Our target was a Rieske domain-containing protein from Alcanivoracaceae, or possibly one domain of it. Here is its sequence: MTRGAFLFQRLLRLDQLHDGLKARFRLGRHELLLVCVGTEVFILDARCPHAGADLGRGSLSGYQLRCPGHGQTFDVRAGGRAGQPARYPVVYDGQWLGVEL

The site spanned several strands and their neighbouring loops, and the binder was an antibody Fv that started out like this: VH: QVQLVQSGAEVKKPGSSVKVSCKASGGTFSNLIDSWVRQAPGQGLEYLGYIFSLLGITRYNQKFKGRVTITADKSTSTAYMELSSLRSEDTAVYYCARKDYDPSTGTTTDYWGQGTMVTVSS VL: DVVMTQSPLSLPVTLGQPASISCRSSQSVVFTDGTNYLYWFQQRPGQSPRRLIYKASNRDSGVPDRFSGSGSGTDFTLKISRVEAEDVGVYYCMQDYEMPPTFGQGTKLEIK

Predicted structure:
């Protein structure tokens, strides 16, 4: 028996993407935040790593995502680093954008 | 109102390549998917692939993998489809289609070019 | 590939009478949010295809309200409540849920 394969989870259609998009998704226990900055797409843990505030309710300015709980900003490009929201690779399949979890 | 104008009809020999252009006028260009579909004489519609210009992503129908290339030039609002190693069964009308998002109305409009006849004969 | 099967393939209709076209997909084309990625196109003689219905039941702008789409999952229907002369052409269903997008065989609508 091989180790478990990643499960592709579809989040949205490609034509829904635009600069400034900030969208929240719930996939089981995972709470995800998708942000689009220019031509770049980031998928992050929606919960602030500090106190768990919902980053989906924060503001996005350029790459800077402001936590609504304590006002600290996170650069979405730094996602996955220590002290930053976890980051998930973006996967494209047909007309879909999603993640493998 | 978007209009898609395709390049003119082509007659090609087997083994050669063809490149069809599709120029857009009007509309927004921020979130575009340009698709290519063909129709052999008297037959139905067959999807070739697309380019998503926001991210520069292309995807092709596996049936045509290795023979089809789709590109876009944002500065001229033109998409291109190139089909190589042509065979007689590639004789068809080739259509471009554009999905265009209008932020003022929040709707997506689907536009089609007039079609380009490609005839492959020896 | 997802196979799209239309019925009937030939549909002669008397002017002013209703018409109904069935489309069945070989697998589900509905997403978890309930959206059906199923579309209907009209191709009038000598013209490019034109989208009539998107996401199973939504009419495109400029499409007369005599056209309606219904269905979910694998079983879909296009209805024309009262057929007019300009409705002559070939109708295709299409799915873009899975890659590649695929079309039905087409239904040729003709006036008797």

Residues are numbered sequentially along each chain, without an antibody numbering scheme. Every structure and binding outcome here was predicted, and none was measured.

At the start, the light chain faced target strand residues R10, R13 and W96, meeting them with aromatic and acidic side chains. The heavy chain covered target loop residues L14, D15, L17, T39 and G94, along with V41 and Y92 on the strands. Each trial made one or more swaps in the best design so far, which I'll call the incumbent.

When the first trial put heavy-chain L55S into the binder, predicted affinity fell. The leucine, in CDR-H2, had rested against target T39, V41 and Y92, whereas serine only grazed Y92. A few contacts appeared elsewhere, but they apparently could not make up for leaving that largely nonpolar patch uncovered.

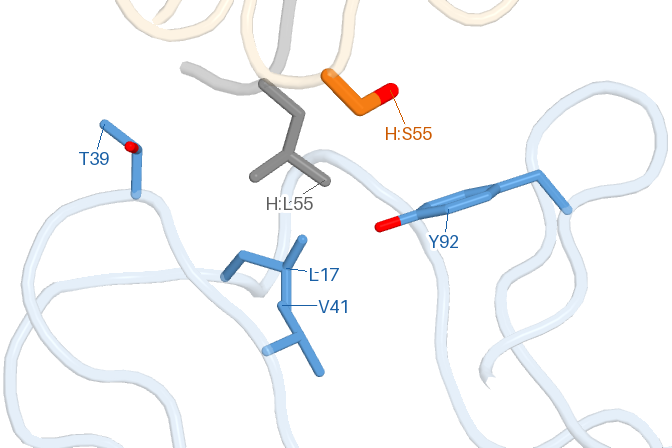
Heavy-chain L55S beside target L17, T39, V41 and Y92, with the old side chain gray, the new one orange and target residues blue. These views use one predicted model apiece and draw its polar contacts as dashes; the text follows the consensus of the predictions, so the two can differ.

With heavy-chain L55N applied instead, predicted binding was roughly maintained. Asparagine also gave up the leucine's packing, but it hydrogen-bonded to target Y92, which may be why it fared better than serine. Nearby, heavy-chain L54 and R59 gained packing, while heavy-chain K99 lost its salt bridge to target D15. The incumbent kept its leucine.

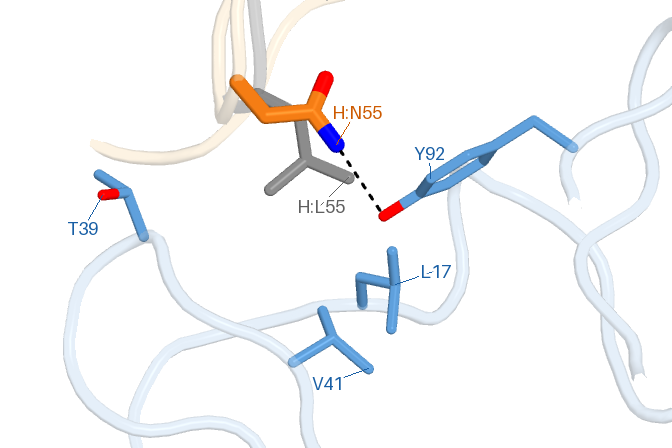
Heavy-chain L55N beside target L17, T39, V41 and Y92.

Heavy-chain N31D, in CDR-H1, was about neutral for modelled binding. The asparagine had hydrogen-bonded to the backbone of target L17, and aspartate, whose side chain normally cannot donate such a bond, found no lasting contact. That one bond seemed to be worth little, and the swap was not kept.

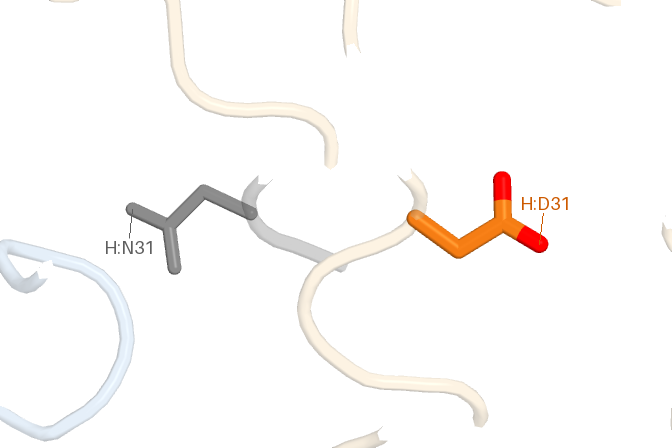
Heavy-chain N31D, with the old binder laid onto the new pose and no target residue near enough to draw.

The binder with light-chain D96Y was a weaker predicted hit than the incumbent. This CDR-L3 aspartate had formed a salt bridge with target R13. Tyrosine kept the backbone hydrogen bond to that arginine and lay against target R13 and Q95, but it had no charge to offer. Heavy-chain contacts with target G94 and Y92 also slipped. I infer that the added packing was a poor substitute for the ion pair.

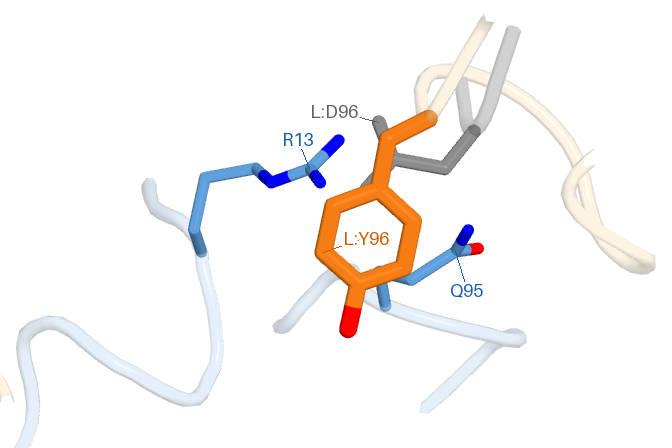
Light-chain D96Y beside target R13 and Q95.

Per the model, binding after heavy-chain F52L and light-chain F31W/Y37V moved sharply downward from the incumbent. Heavy-chain F52 had covered target L14 and L17. In CDR-L1, light-chain F31 and Y37 had both touched target W96, and also R10 and R13 respectively. The variant could not be placed reliably on the target, so there were no new contacts to read, and no single swap could be blamed.

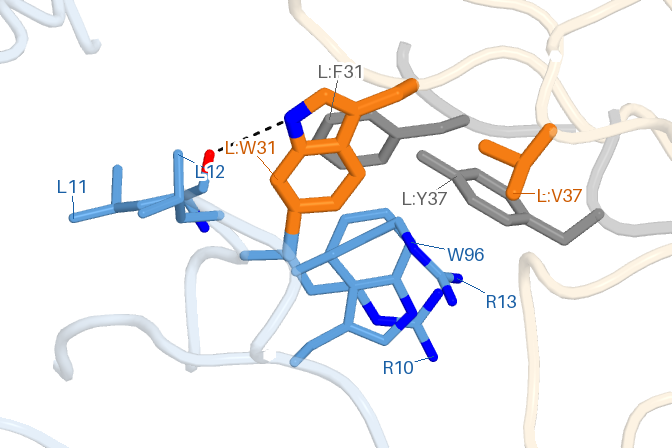
Light-chain F31W/Y37V beside target R10, L11, L12, R13 and W96.

When light-chain F31Q/Y37W/D96W went into the binder, expected affinity fell steeply. Again, no trustworthy arrangement of the complex emerged. The swaps removed one ring beside target W96, enlarged another, and replaced the acidic partner of target R13 with a bulky indole. Crowding and lost charge pairing were both plausible causes, but this trial could not separate them.

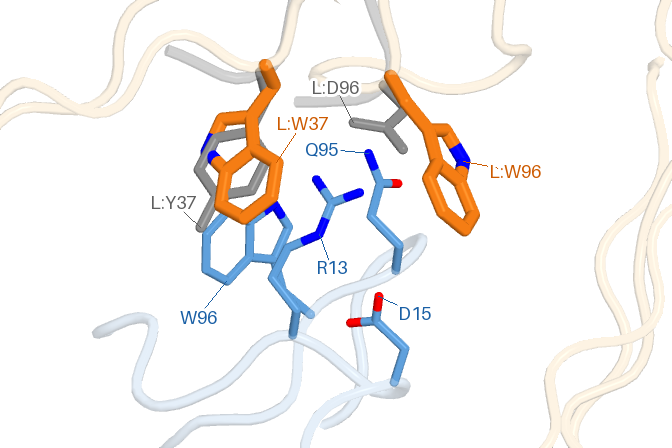
Light-chain Y37W/D96W beside target R13, D15, Q95 and W96.

With light-chain Y97N applied alone, predicted binding was greatly reduced. The tyrosine had lain against target R10 and W96, hydrogen-bonding to R10 and, through its own backbone, to W96. With asparagine, the model had no firm answer for where the antibody sat. A small amide probably could not replace a broad ring against arginine and tryptophan. The starting design remained the incumbent.

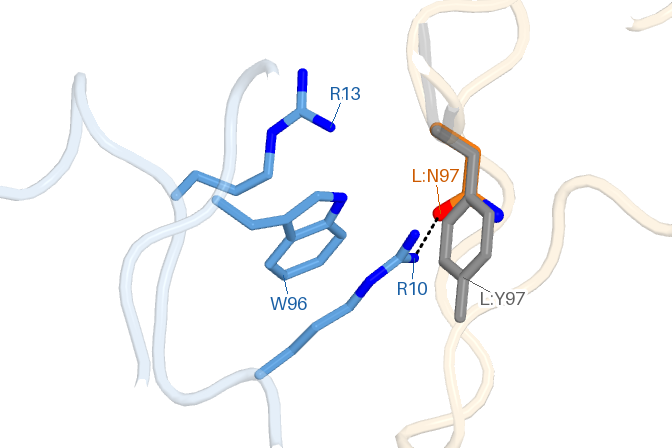
Light-chain Y97N beside target R10, R13 and W96.

Heavy-chain L54F was favorable for computed binding. Leucine at this CDR-H2 position had reached only target L17. Phenylalanine kept that contact and extended to target H18, C36 and T39, while heavy-chain L55 also settled against target L17. The larger, flatter side chain seemed to cover surface that leucine had left open. This design became the incumbent.

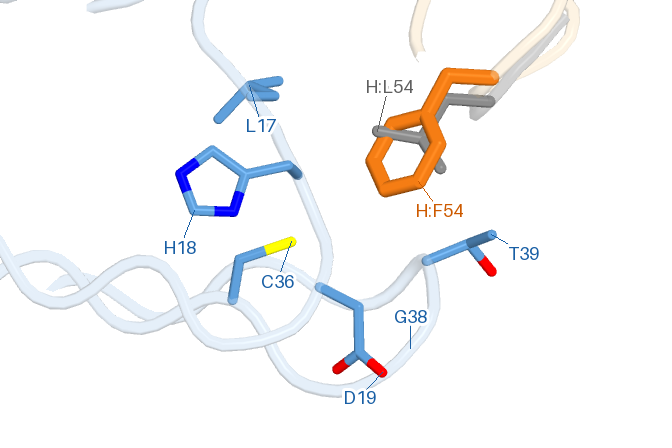
Heavy-chain L54F beside target L17, H18, D19, C36, G38 and T39.

The binder with heavy-chain I33K/F52L/Y101N was predicted to be a comparable hit to that incumbent. The lysine formed a salt bridge with target D15 but sat near the like charge of target R13. The leucine lost target L17, and the asparagine, in CDR-H3, only brushed target D15 where tyrosine had covered D15 and Q16. Heavy-chain Y50 also traded its hold on target L14 and G94 for a hydrogen bond to Q95. Gains and losses may have cancelled, and the swaps were dropped.

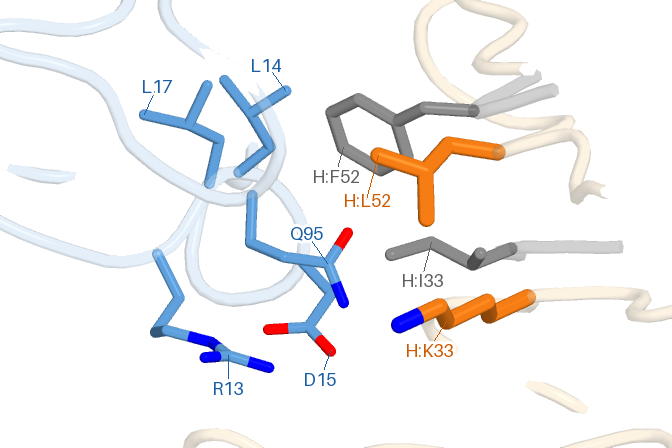
Heavy-chain I33K/F52L beside target R13, L14, D15, L17 and Q95.

Per the model, binding after heavy-chain F52N/L55V and light-chain Y97F moved upward. The asparagine only skimmed target L14, where the ring had covered L14, D15 and L17, and the valine kept target Y92 while giving up L17 and T39. Light-chain F97 held on to target W96 but lost the tyrosine's contacts with R10. Heavy-chain N31 gained a hydrogen bond to the backbone of target L14. These changes, mostly losses, did not explain the improvement or single out a swap. All three were carried forward.

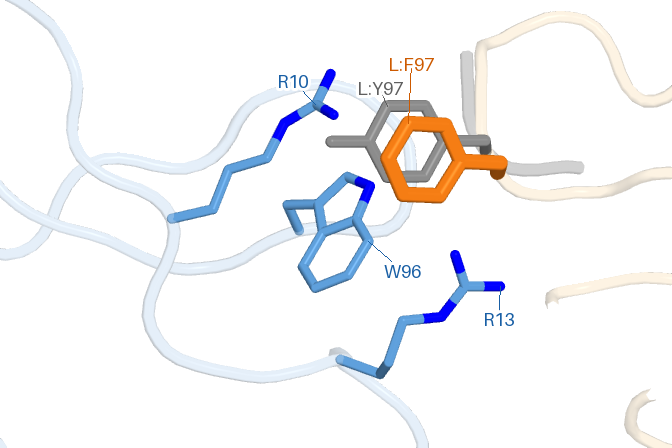
Light-chain Y97F beside target R10, R13 and W96.

When heavy-chain G56N was put in, predicted affinity held about level. Neither glycine nor asparagine made a persistent contact with the target, so this CDR-H2 position appeared to have room for a side chain without gaining from this one. The glycine stayed.

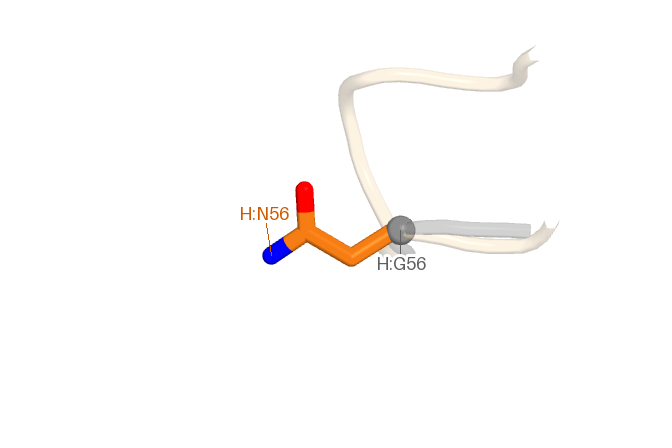
Heavy-chain G56N, with no target residue near enough to draw.

With light-chain F31I/F97E/P101S applied, modelled binding was reduced. Isoleucine kept target W96 but lost R10. Glutamate retained the backbone hydrogen bond to target W96, lost the packing there, and formed a salt bridge with R10 as light-chain E98 lost its own. Serine, like the proline before it, hardly reached target Q95. The set seemed to sacrifice aromatic packing merely to move a salt bridge, and it was discarded.

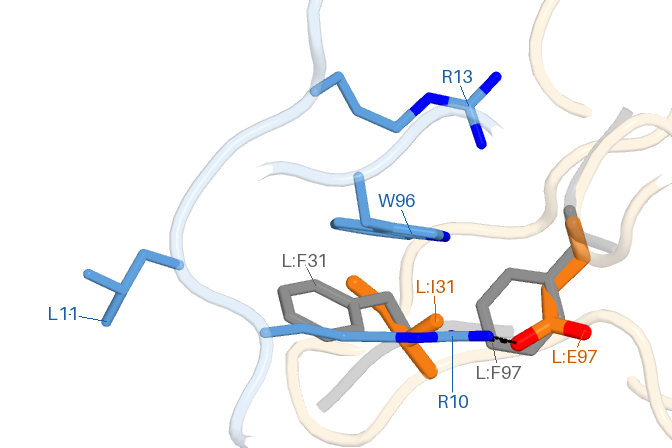
Light-chain F31I/F97E beside target R10, L11, R13 and W96.

Heavy-chain N31G was essentially neutral for predicted binding. By then the asparagine was bonded to the backbone of target L14 and L17 and leaned on D15. Glycine made just a backbone-to-backbone hydrogen bond with target L17, and heavy-chain F54 lost target C36. Once again the side chain looked dispensable, though the incumbent retained it.

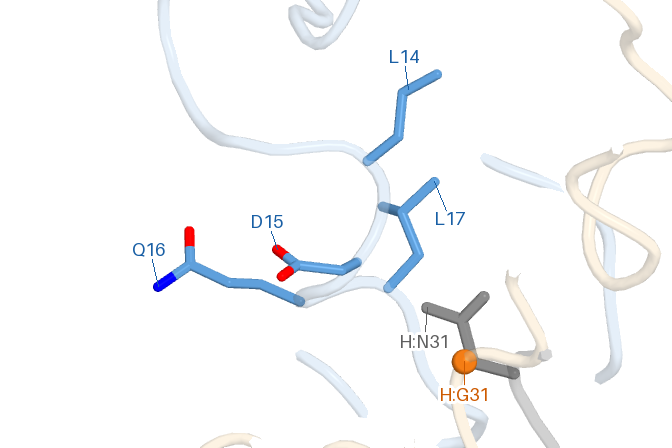
Heavy-chain N31G beside target L14, D15, Q16 and L17.

The binder with heavy-chain N52L/P103A and light-chain F31W was a weaker computed hit than the incumbent. Leucine made fuller contact with target L14, alanine met target H18 as proline had, and tryptophan still lay against target R10 and W96. The contacts offered no clear reason for the decline, and none of the swaps was kept.

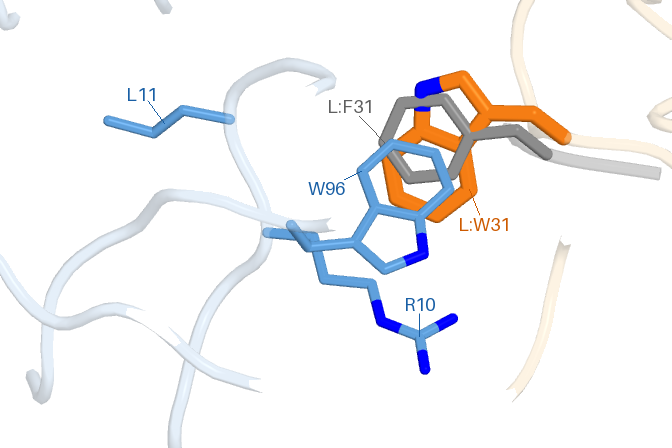
Light-chain F31W beside target R10, L11 and W96.

Per the model, binding after heavy-chain L32Y moved upward. Neither residue at this CDR-H1 position touched the target consistently. Elsewhere, heavy-chain N52 closed onto target L14 and heavy-chain K99 gained a hydrogen bond to target Q95, while heavy-chain I33 and F54 lost target D15 and C36 respectively. The benefit may have been indirect, perhaps through the shape of the loop. The tyrosine joined the incumbent.

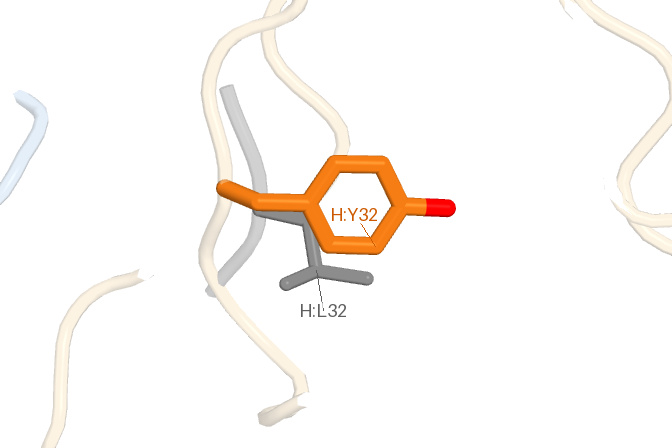
Heavy-chain L32Y, with no target residue close enough to show.

When heavy-chain I33T went in next door, predicted affinity rose. Isoleucine had only brushed target L14, D15 and Q95. Threonine made no stable contact, and heavy-chain K99 lost its new bond to target Q95, so the contacts did not account for the gain. Possibly a smaller, more polar side chain sat more comfortably near the charged target D15. This swap was kept.

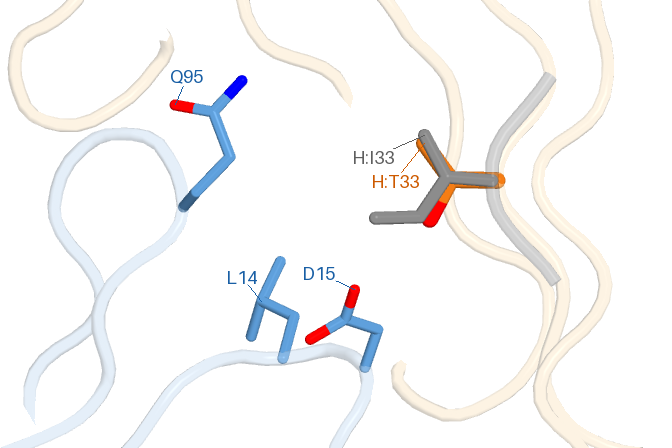
Heavy-chain I33T beside target L14, D15 and Q95.

With heavy-chain Y50R applied, expected binding was reduced. This CDR-H2 tyrosine had spread across target L14, G94 and Q95 and hydrogen-bonded to the G94 backbone. Arginine managed only a glancing contact with target Q95, although heavy-chain V55 picked up target L14. Glycine leaves its backbone accessible, and a flat ring with a hydroxyl probably suited that surface better than a flexible, charged chain. The tyrosine stayed.

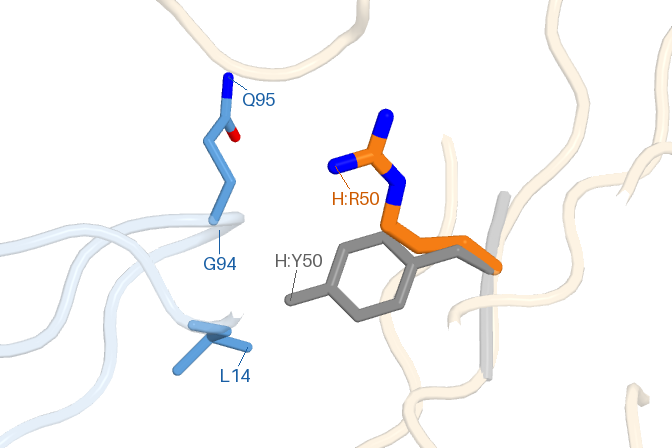
Heavy-chain Y50R beside target L14, G94 and Q95.

The best design overall therefore carried heavy-chain L32Y/I33T/F52N/L54F/L55V and light-chain Y97F. It was predicted to bind far better than the start, with a confidently modelled interface. Here is its sequence: VH: QVQLVQSGAEVKKPGSSVKVSCKASGGTFSNYTDSWVRQAPGQGLEYLGYINSFVGITRYNQKFKGRVTITADKSTSTAYMELSSLRSEDTAVYYCARKDYDPSTGTTTDYWGQGTMVTVSS VL: DVVMTQSPLSLPVTLGQPASISCRSSQSVVFTDGTNYLYWFQQRPGQSPRRLIYKASNRDSGVPDRFSGSGSGTDFTLKISRVEAEDVGVYYCMQDFEMPPTFGQGTKLEIK

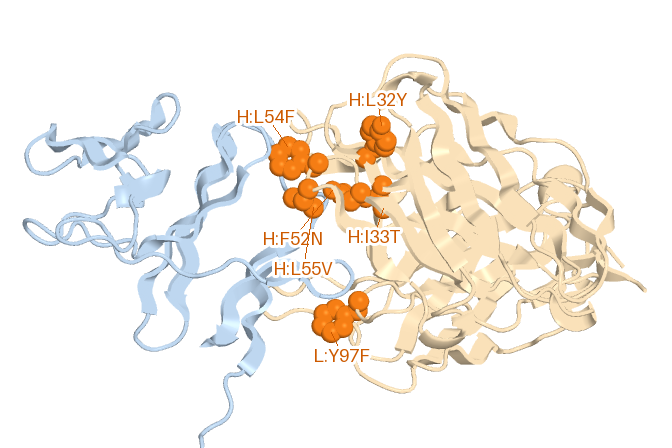
The whole final complex, with the target pale blue, the binder pale orange and side chains that differ from the start as orange spheres.

So what did this target want from a binder? On the light chain, the predictions favored aromatic rings around target R10, R13 and W96, with acids to pair with the arginines. The clearest evidence was for a ring at light-chain 97, where the hydroxyl appeared optional, and for light-chain D96 opposite target R13. Light-chain E98 supplied the partner for target R10. Light-chain F31 and Y37 also looked worth preserving, although they were only ever changed alongside other residues.

On the heavy chain, the predictions favored tyrosine at 50 over target L14, G94 and Q95, phenylalanine at 54 against target L17, H18 and T39, and a side chain at 55 that engaged target Y92 by packing or hydrogen bonding. They also favored heavy-chain Y32 and T33, for reasons the contacts left unclear. Heavy-chain 31 and 56 tolerated the swaps tried, and heavy-chain 52 did not need a ring in the final combination.

What the predictions argued against was shrinking heavy-chain 55 to serine, trading the salt bridge with target R13 for bulk, and replacing the rings at heavy-chain 50 or light-chain 97 with polar or charged side chains that lacked a flat, aromatic face.